# Variants of a nanobody against a ketosteroid isomerase-related protein

Our target is a ketosteroid isomerase-related protein from the Terrabacteria group: MTKNQEFFQKVNEAFASGDVDFLMENLAEDIQWEMVGNQKIQGKESVMEMLEPMRGVTLKDYVTNNIITHGNVAVIEGKMTVPDDGKDKTYAFCDIYKLHKFKNGKIKELTAFLIEVDEA

Our starting binder is this nanobody, with both chains numbered sequentially: QVQLVESGGGLVQAGGSLRLSCAASGLTSGIGADAWFRRAPGKEREFVAAIQLALFILYYADSVKGRFTISRDHAKNTVSLQMNSLRPEDTAVYYCAAAEKSSFEKIRRPDGEDYWGQGTRVTVSA

Predicted structure:
């Protein structure tokens, strides 16, 4: 596993466990976070405000199918399950990351796709 | 002191559209979810839609799914509800709500919300 693949494995683990401190430490100052079809959030302070309520919130059945890295770009896709009023909902995600530089980079861009899917 | 203020209510004919907005002020950091609830005459407050803000997961009551769209403008600190294909059954006072935590288990529940607006009236005539 390359160093960037190891980094993105840690990013996934942080999302799954609500490790907001790890995520916040790894944002570029000019980060752009796009929720495709919903909203763009610009700047580290705004993204940190969005992340803080996730502190300590764990996701069930958070499964990473693929981590694809090339240079300073990565694609992470997988599935996760969240509770919904006594029922679980499954989501497929495909997130595209760009680091501000190749080595020891911070997240400068995140383009997130999230689609609710039926249980198999 | 946190205040939520709804706007955009009014009278509309069935089949029409309205867009509700909720402006938040006095917030500290750390709002984890925004929601809309409604109360029809003679009925209890019921869930309409919500956004869990960290993952941007959207929730809809079955009765509004496909017709209503919840959205958030982070820069303006506003949440909106686009209501299309309105029916007389949608007549209610609509309330904006916010929760400090991103609790998935309580997102549809009134007791999961920390802050409430005073409501805006929507009337859908036949």

Every structure and outcome here comes from computation, not from measurement in an assay.

Step 1. We begin with threonine in place of the binder's Ser102, in CDR3, and the edit is predicted to be neutral. Serine rests against the target's Pro53 and hydrogen-bonds to its backbone, whereas threonine only grazes it. Losing that bond has no apparent cost, and the starting design remains our parent sequence.

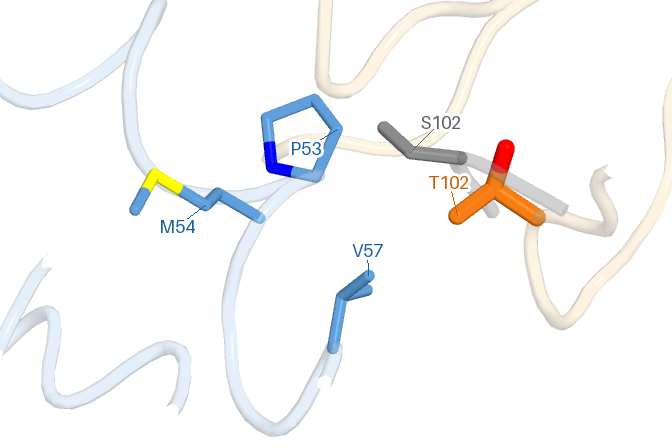
Threonine (new side chain, orange) in place of binder Ser102 (old, gray), with target Pro53, Met54 and Val57 in blue. Here and below, any dashes link polar atoms that lie close in one sampled model; some don't hold up in repeat predictions, and the text doesn't count them.

Step 2. With leucine in place of Phe56, in the binder's CDR2, the modelled interface is essentially unchanged. The phenyl ring lies against target Met35, Asn38 and Gln39; leucine keeps only Met35, while CDR3 picks up contacts elsewhere. The ring seems dispensable, but the parent sequence stays.

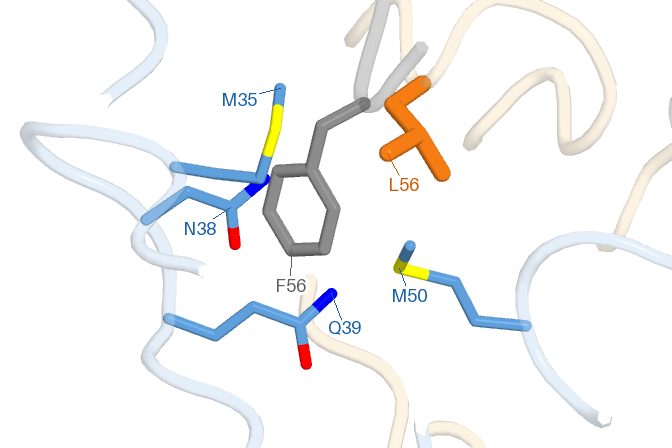
Leucine in place of binder Phe56, with target Met35, Asn38, Gln39 and Met50.

Step 3. Next door, phenylalanine in place of the binder's Ile57 is predicted to be neutral. It retains isoleucine's contacts with target Val82, Tyr91 and Leu114 and adds Met80. Among other shifts, however, binder Leu55 loses that same methionine, so the larger side chain may simply redistribute hydrophobic contact. We keep isoleucine.

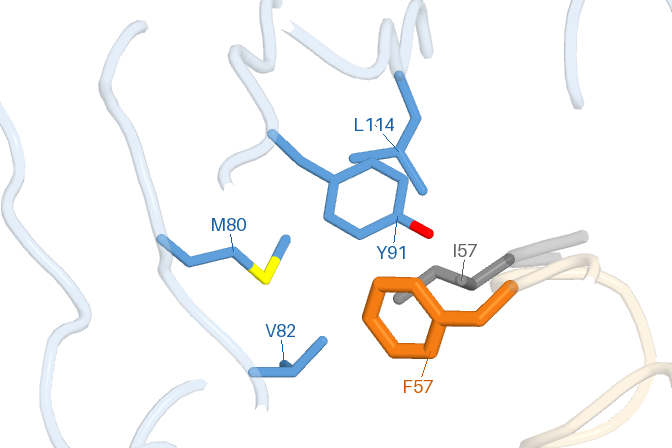
Phenylalanine in place of binder Ile57, with target Met80, Val82, Tyr91 and Leu114.

Step 4. Tyrosine in place of the binder's Ser102 leaves the modelled interface about level. For all its size, tyrosine only brushes target Pro53, and serine's hydrogen bond is gone. The ring finds no substantial surface to cover, and we do not carry it forward.

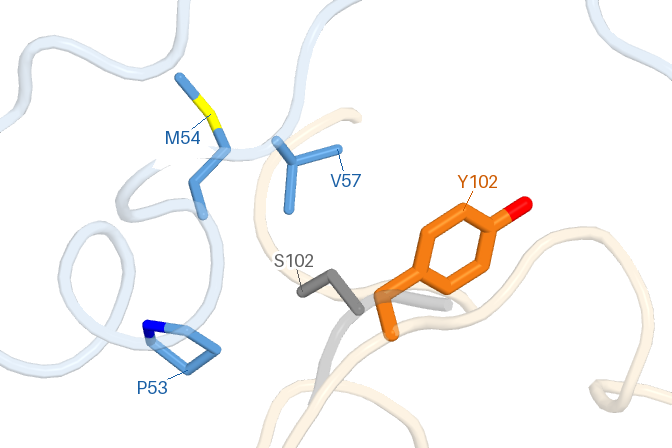
Tyrosine in place of binder Ser102, with target Pro53, Met54 and Val57.

Step 5. In the binder's CDR1, aspartate in place of Ser29 and glutamate in place of Gly30 are together predicted to be neutral. Both original residues skim target Glu49, and the glycine also skims Pro53. Neither acid makes a lasting contact, which suggests that these positions are peripheral. The parent sequence stands.

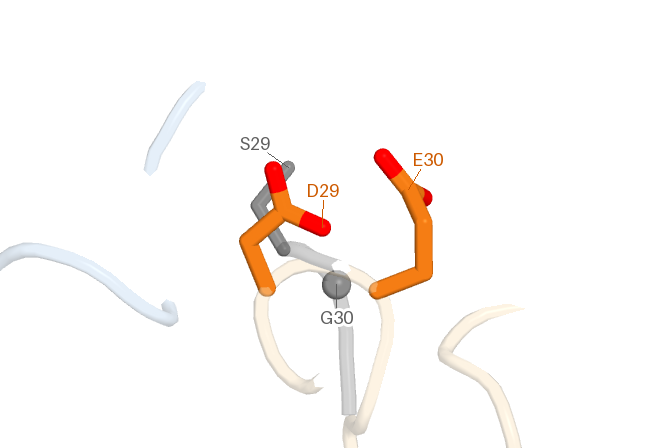
Aspartate and glutamate in place of binder Ser29 and Gly30, with the old binder laid onto the new pose.

Step 6. Now we put glycine in place of the binder's Phe56, and the modelled interface improves. The ring's contacts with target Met35, Asn38 and Gln39 give way to a backbone hydrogen bond with Asn38. Since leucine makes no difference here, the gain plausibly requires glycine's flexibility or the close approach it allows. Gly56 enters the parent sequence.

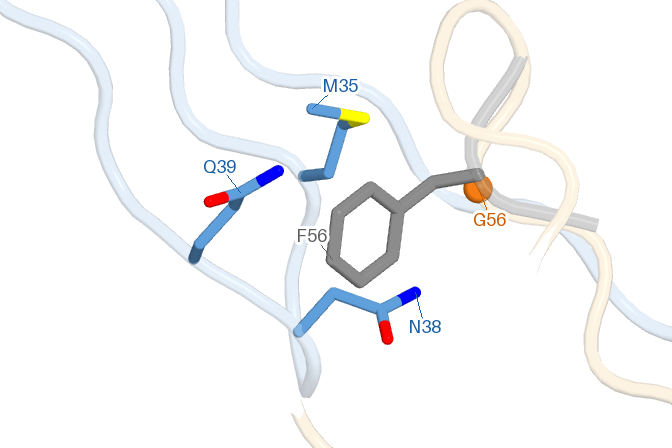
Glycine in place of binder Phe56, with target Met35, Asn38 and Gln39.

Step 7. Proline in place of Leu58, in the binder's CDR2, is predicted to be strongly deleterious. Leucine hardly reaches target Asn38, and proline has no stable contact, so direct interactions explain little. Proline restricts the backbone and lacks an amide hydrogen, and it may distort the loop: nearby, binder Leu55 loses its contact with target Leu59.

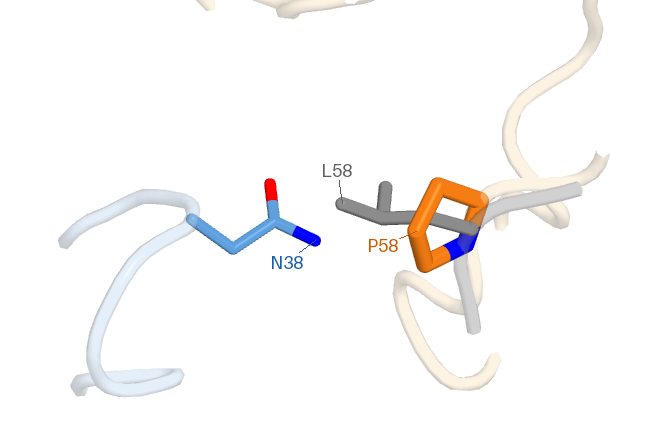
Proline in place of binder Leu58, with target Asn38.

Step 8. With arginine in place of the binder's Tyr59, also in CDR2, the modelled interface holds steady. Arginine lies against target Asp84 as tyrosine does, adding a salt bridge to it and a hydrogen bond to target Tyr91. Perhaps losses offset these gains, since binder Gly56 gives up its bond to target Asn38 and binder Ile57 leaves target Leu114. Tyrosine stays.

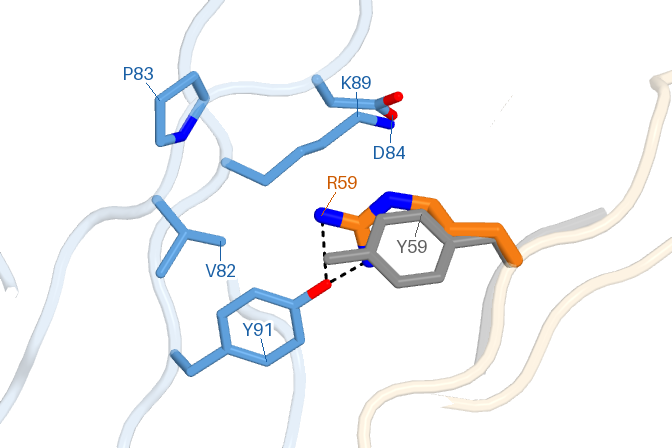
Arginine in place of binder Tyr59, with target Val82, Pro83, Asp84, Lys89 and Tyr91.

Step 9. Put leucine in place of Arg108, in the binder's CDR3, and the modelled interface deteriorates sharply. Leucine still touches target Asp84 and Asp85, but cannot form arginine's salt bridge to Asp84. Pairing with this acidic patch apparently matters far more than relieving repulsion from the target's nearby Lys89.

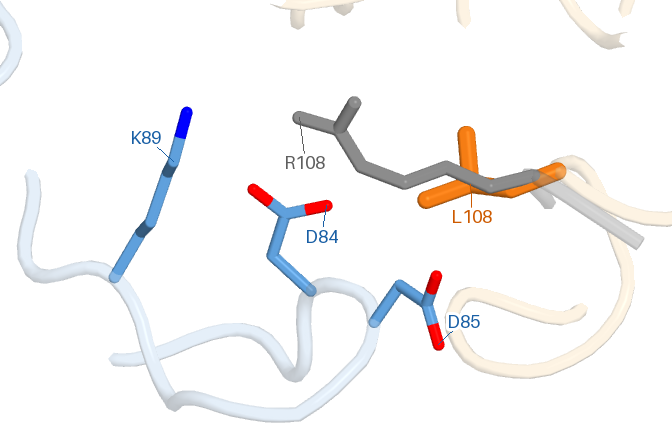
Leucine in place of binder Arg108, with target Asp84, Asp85 and Lys89.

Step 10. Aspartate in place of the binder's Gly56 is predicted to be deleterious. It meets target Met35 and Asn38 and hydrogen-bonds to the latter, but glycine's backbone bond is lost. The added contact may not repay the cost of stiffening the loop or partly burying a charge.

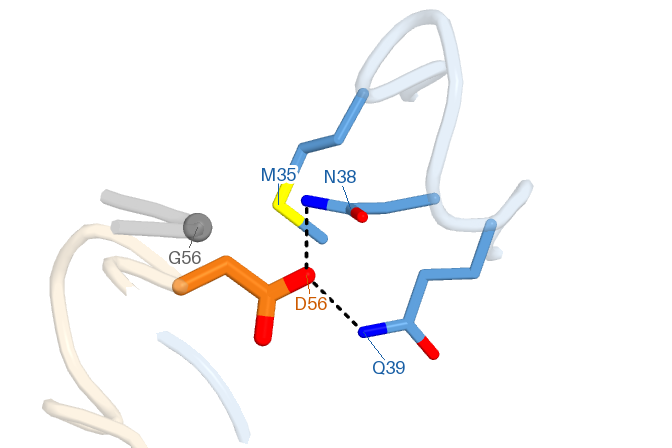
Aspartate in place of binder Gly56, with target Met35, Asn38 and Gln39.

Step 11. The binder takes leucine in place of Gly32 in CDR1 and arginine in place of Glu105 in CDR3, and the modelled interface deteriorates. Glycine's faint contact with target Pro53 and glutamate's contact with target Pro83 both vanish. The pose shifts, and binder Ala54 and Tyr59 part from target Met54 and Asp84, respectively. We cannot assign the loss to either edit alone.

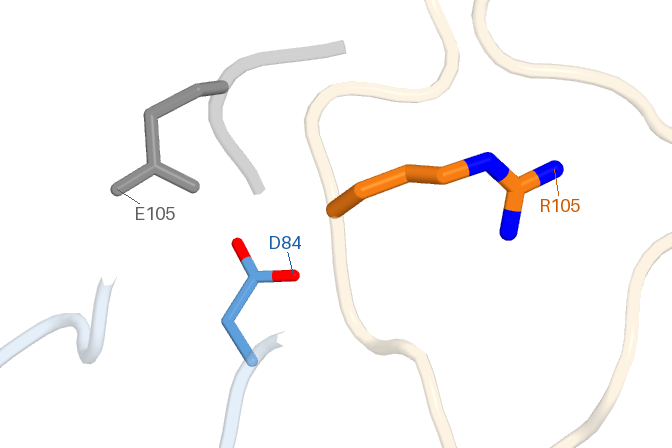
Arginine in place of binder Glu105, with target Asp84 and the old binder laid onto the new pose.

Step 12. Asparagine in place of Leu55 and phenylalanine in place of Tyr59, both in the binder's CDR2, are predicted to be highly deleterious together. Leucine nestles against target Leu59 and Met80, whereas asparagine only skims Met35 and Leu114. Phenylalanine preserves the contact with target Asp84. A polar amide facing a hydrophobic patch is the likelier cause, though neither edit is tested alone.

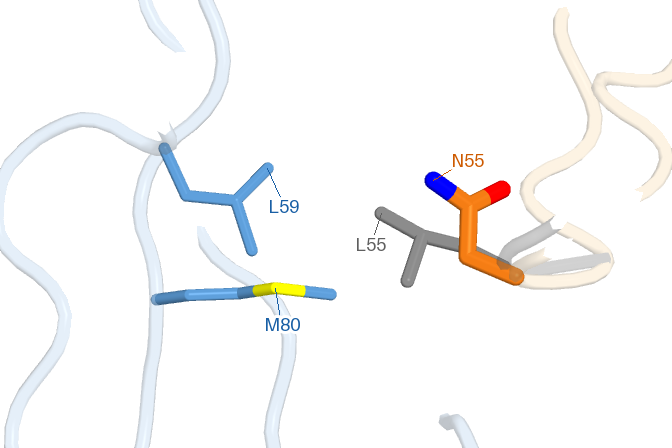
Asparagine in place of binder Leu55, with target Leu59 and Met80.

Step 13. With isoleucine in place of Gly30 in the binder's CDR1 and tyrosine in place of Lys101 in its CDR3, the modelled interface deteriorates severely. Beforehand, glycine lightly touches target Glu49 and Pro53, and lysine brushes Pro53, Arg55 and Val57. The variant cannot be placed reliably on the target, so contacts offer no explanation.

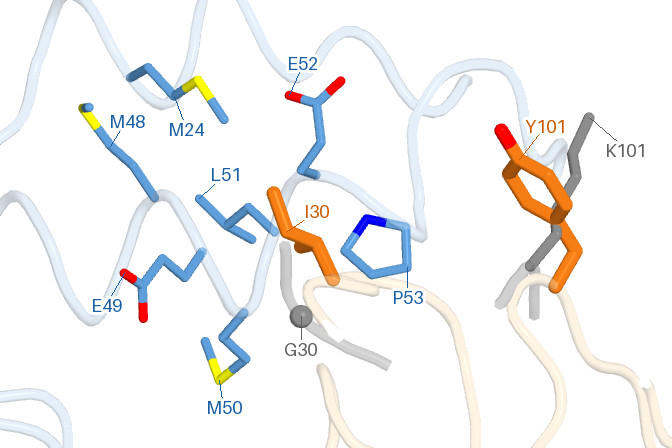
Isoleucine and tyrosine in place of binder Gly30 and Lys101, laid onto the earlier pose, with target Met24 and Met48 through Pro53.

Step 14. We next give the binder asparagine in place of Gly56 and phenylalanine in place of Arg108, a pair predicted to be deleterious. Like aspartate, asparagine trades the backbone bond for side-chain contacts with target Met35 and Asn38, including a hydrogen bond to Asn38. Phenylalanine covers target Pro83, Asp84 and Asp85 without a salt bridge. Steps 9 and 10 suggest that either edit could contribute.

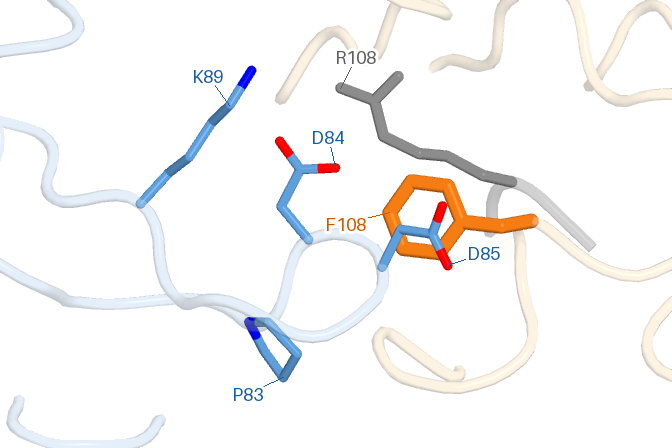
Phenylalanine in place of binder Arg108, with target Pro83, Asp84, Asp85 and Lys89.

Step 15. We return to threonine in place of the binder's Ser102, and the modelled interface improves. In this parent sequence, serine only grazes target Pro53 and Val57. Threonine hydrogen-bonds to the Pro53 backbone through both its own backbone and its side chain, and leans on target Met54. Only binder Gly56 distinguishes this from step 1, so the edit's value appears to depend on its background. We carry Thr102 forward.

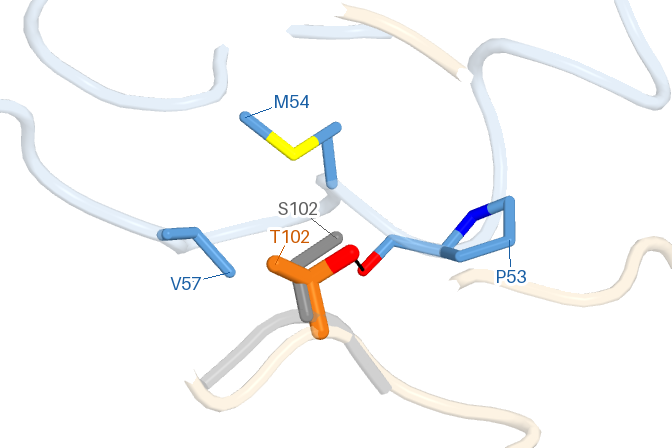
Threonine in place of binder Ser102, with target Pro53, Met54 and Val57.

Step 16. Valine in place of Glu100 and aspartate in place of Ser103, in the binder's CDR3, are jointly predicted to be beneficial. Position 100 scarcely reaches target Pro53 before or after, and position 103 has no persistent contact in either form. Binder Glu105 gains a hydrogen bond to the backbone of target Gly86, so the effect may be indirect, through loop shape. We cannot separate the edits, and both join the parent sequence.

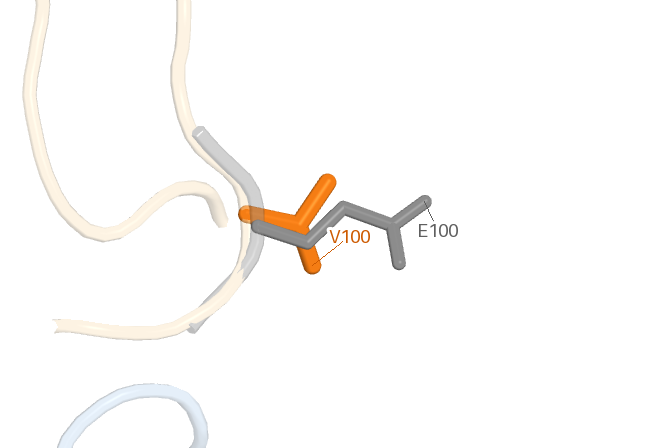
Valine in place of binder Glu100, with no target residue close enough to be drawn.

Step 17. With threonine in place of the binder's Gly32 and tyrosine in place of its Val100, the modelled interface deteriorates. Threonine makes fuller contact with target Pro53 than glycine does, while tyrosine loses valine's light touch there. Despite gains elsewhere, binder Thr102 loses its backbone-to-backbone bond with target Pro53 and its contact with Met54. That disruption may explain the result, though we cannot say which edit causes it.

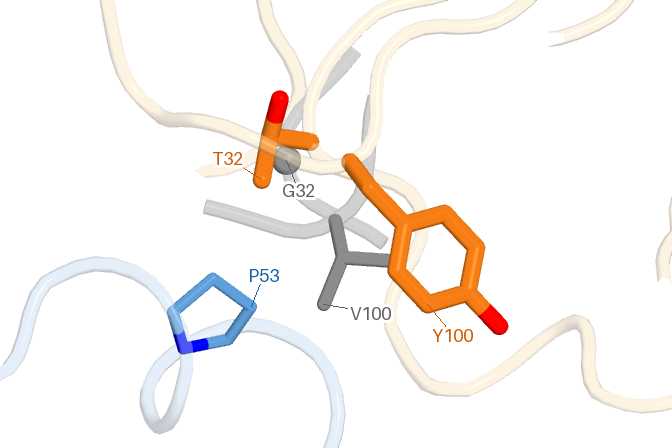
Threonine and tyrosine in place of binder Gly32 and Val100, with target Pro53.

The best design of the series therefore carries Gly56, Val100, Thr102 and Asp103. Its interface is confidently modelled and is predicted to be far better than that of the starting design. Here is its sequence: QVQLVESGGGLVQAGGSLRLSCAASGLTSGIGADAWFRRAPGKEREFVAAIQLALGILYYADSVKGRFTISRDHAKNTVSLQMNSLRPEDTAVYYCAAAVKTDFEKIRRPDGEDYWGQGTRVTVSA

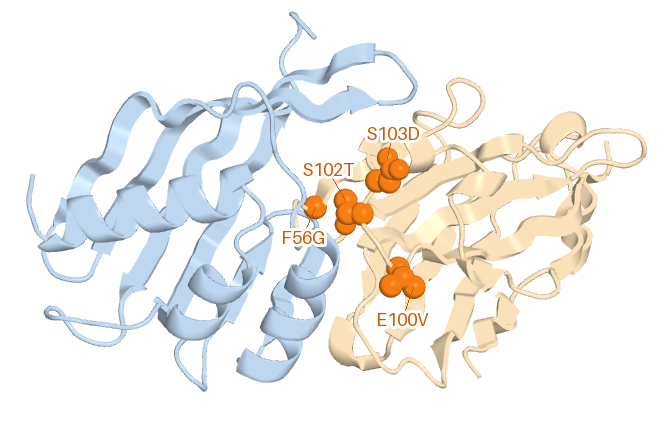
The whole final complex, with the target pale blue, the binder pale orange and side chains that differ from the start as orange spheres.

So what does this target want from a binder? The predictions favor hydrophobic side chains at the heart of the site. Binder Ala54 meets target Met54, binder Leu55 meets Met80, and binder Ile57 covers Val82, Tyr91 and Leu114, where phenylalanine also serves. Binder Phe104, never varied here, spans the target's Met54, Val57, Leu59, Val82 and Pro83.

Around that core, they favor glycine at binder position 56 for a backbone bond to target Asn38 and, with that glycine present, threonine at 102 to engage the backbone of target Pro53. Arginine at binder position 108 pairs with target Asp84, while binder Glu105 bonds to the backbone of the same target loop. Binder Val100 and Asp103 are favored as a pair, despite little direct contact.

The predictions argue against proline at binder position 58, aspartate at 56, losing the positive charge at 108 and, less certainly, a polar residue at 55. The paired edits that add bulk at 30 and 101, or at 32 together with 100 or 105, also fare poorly in the models.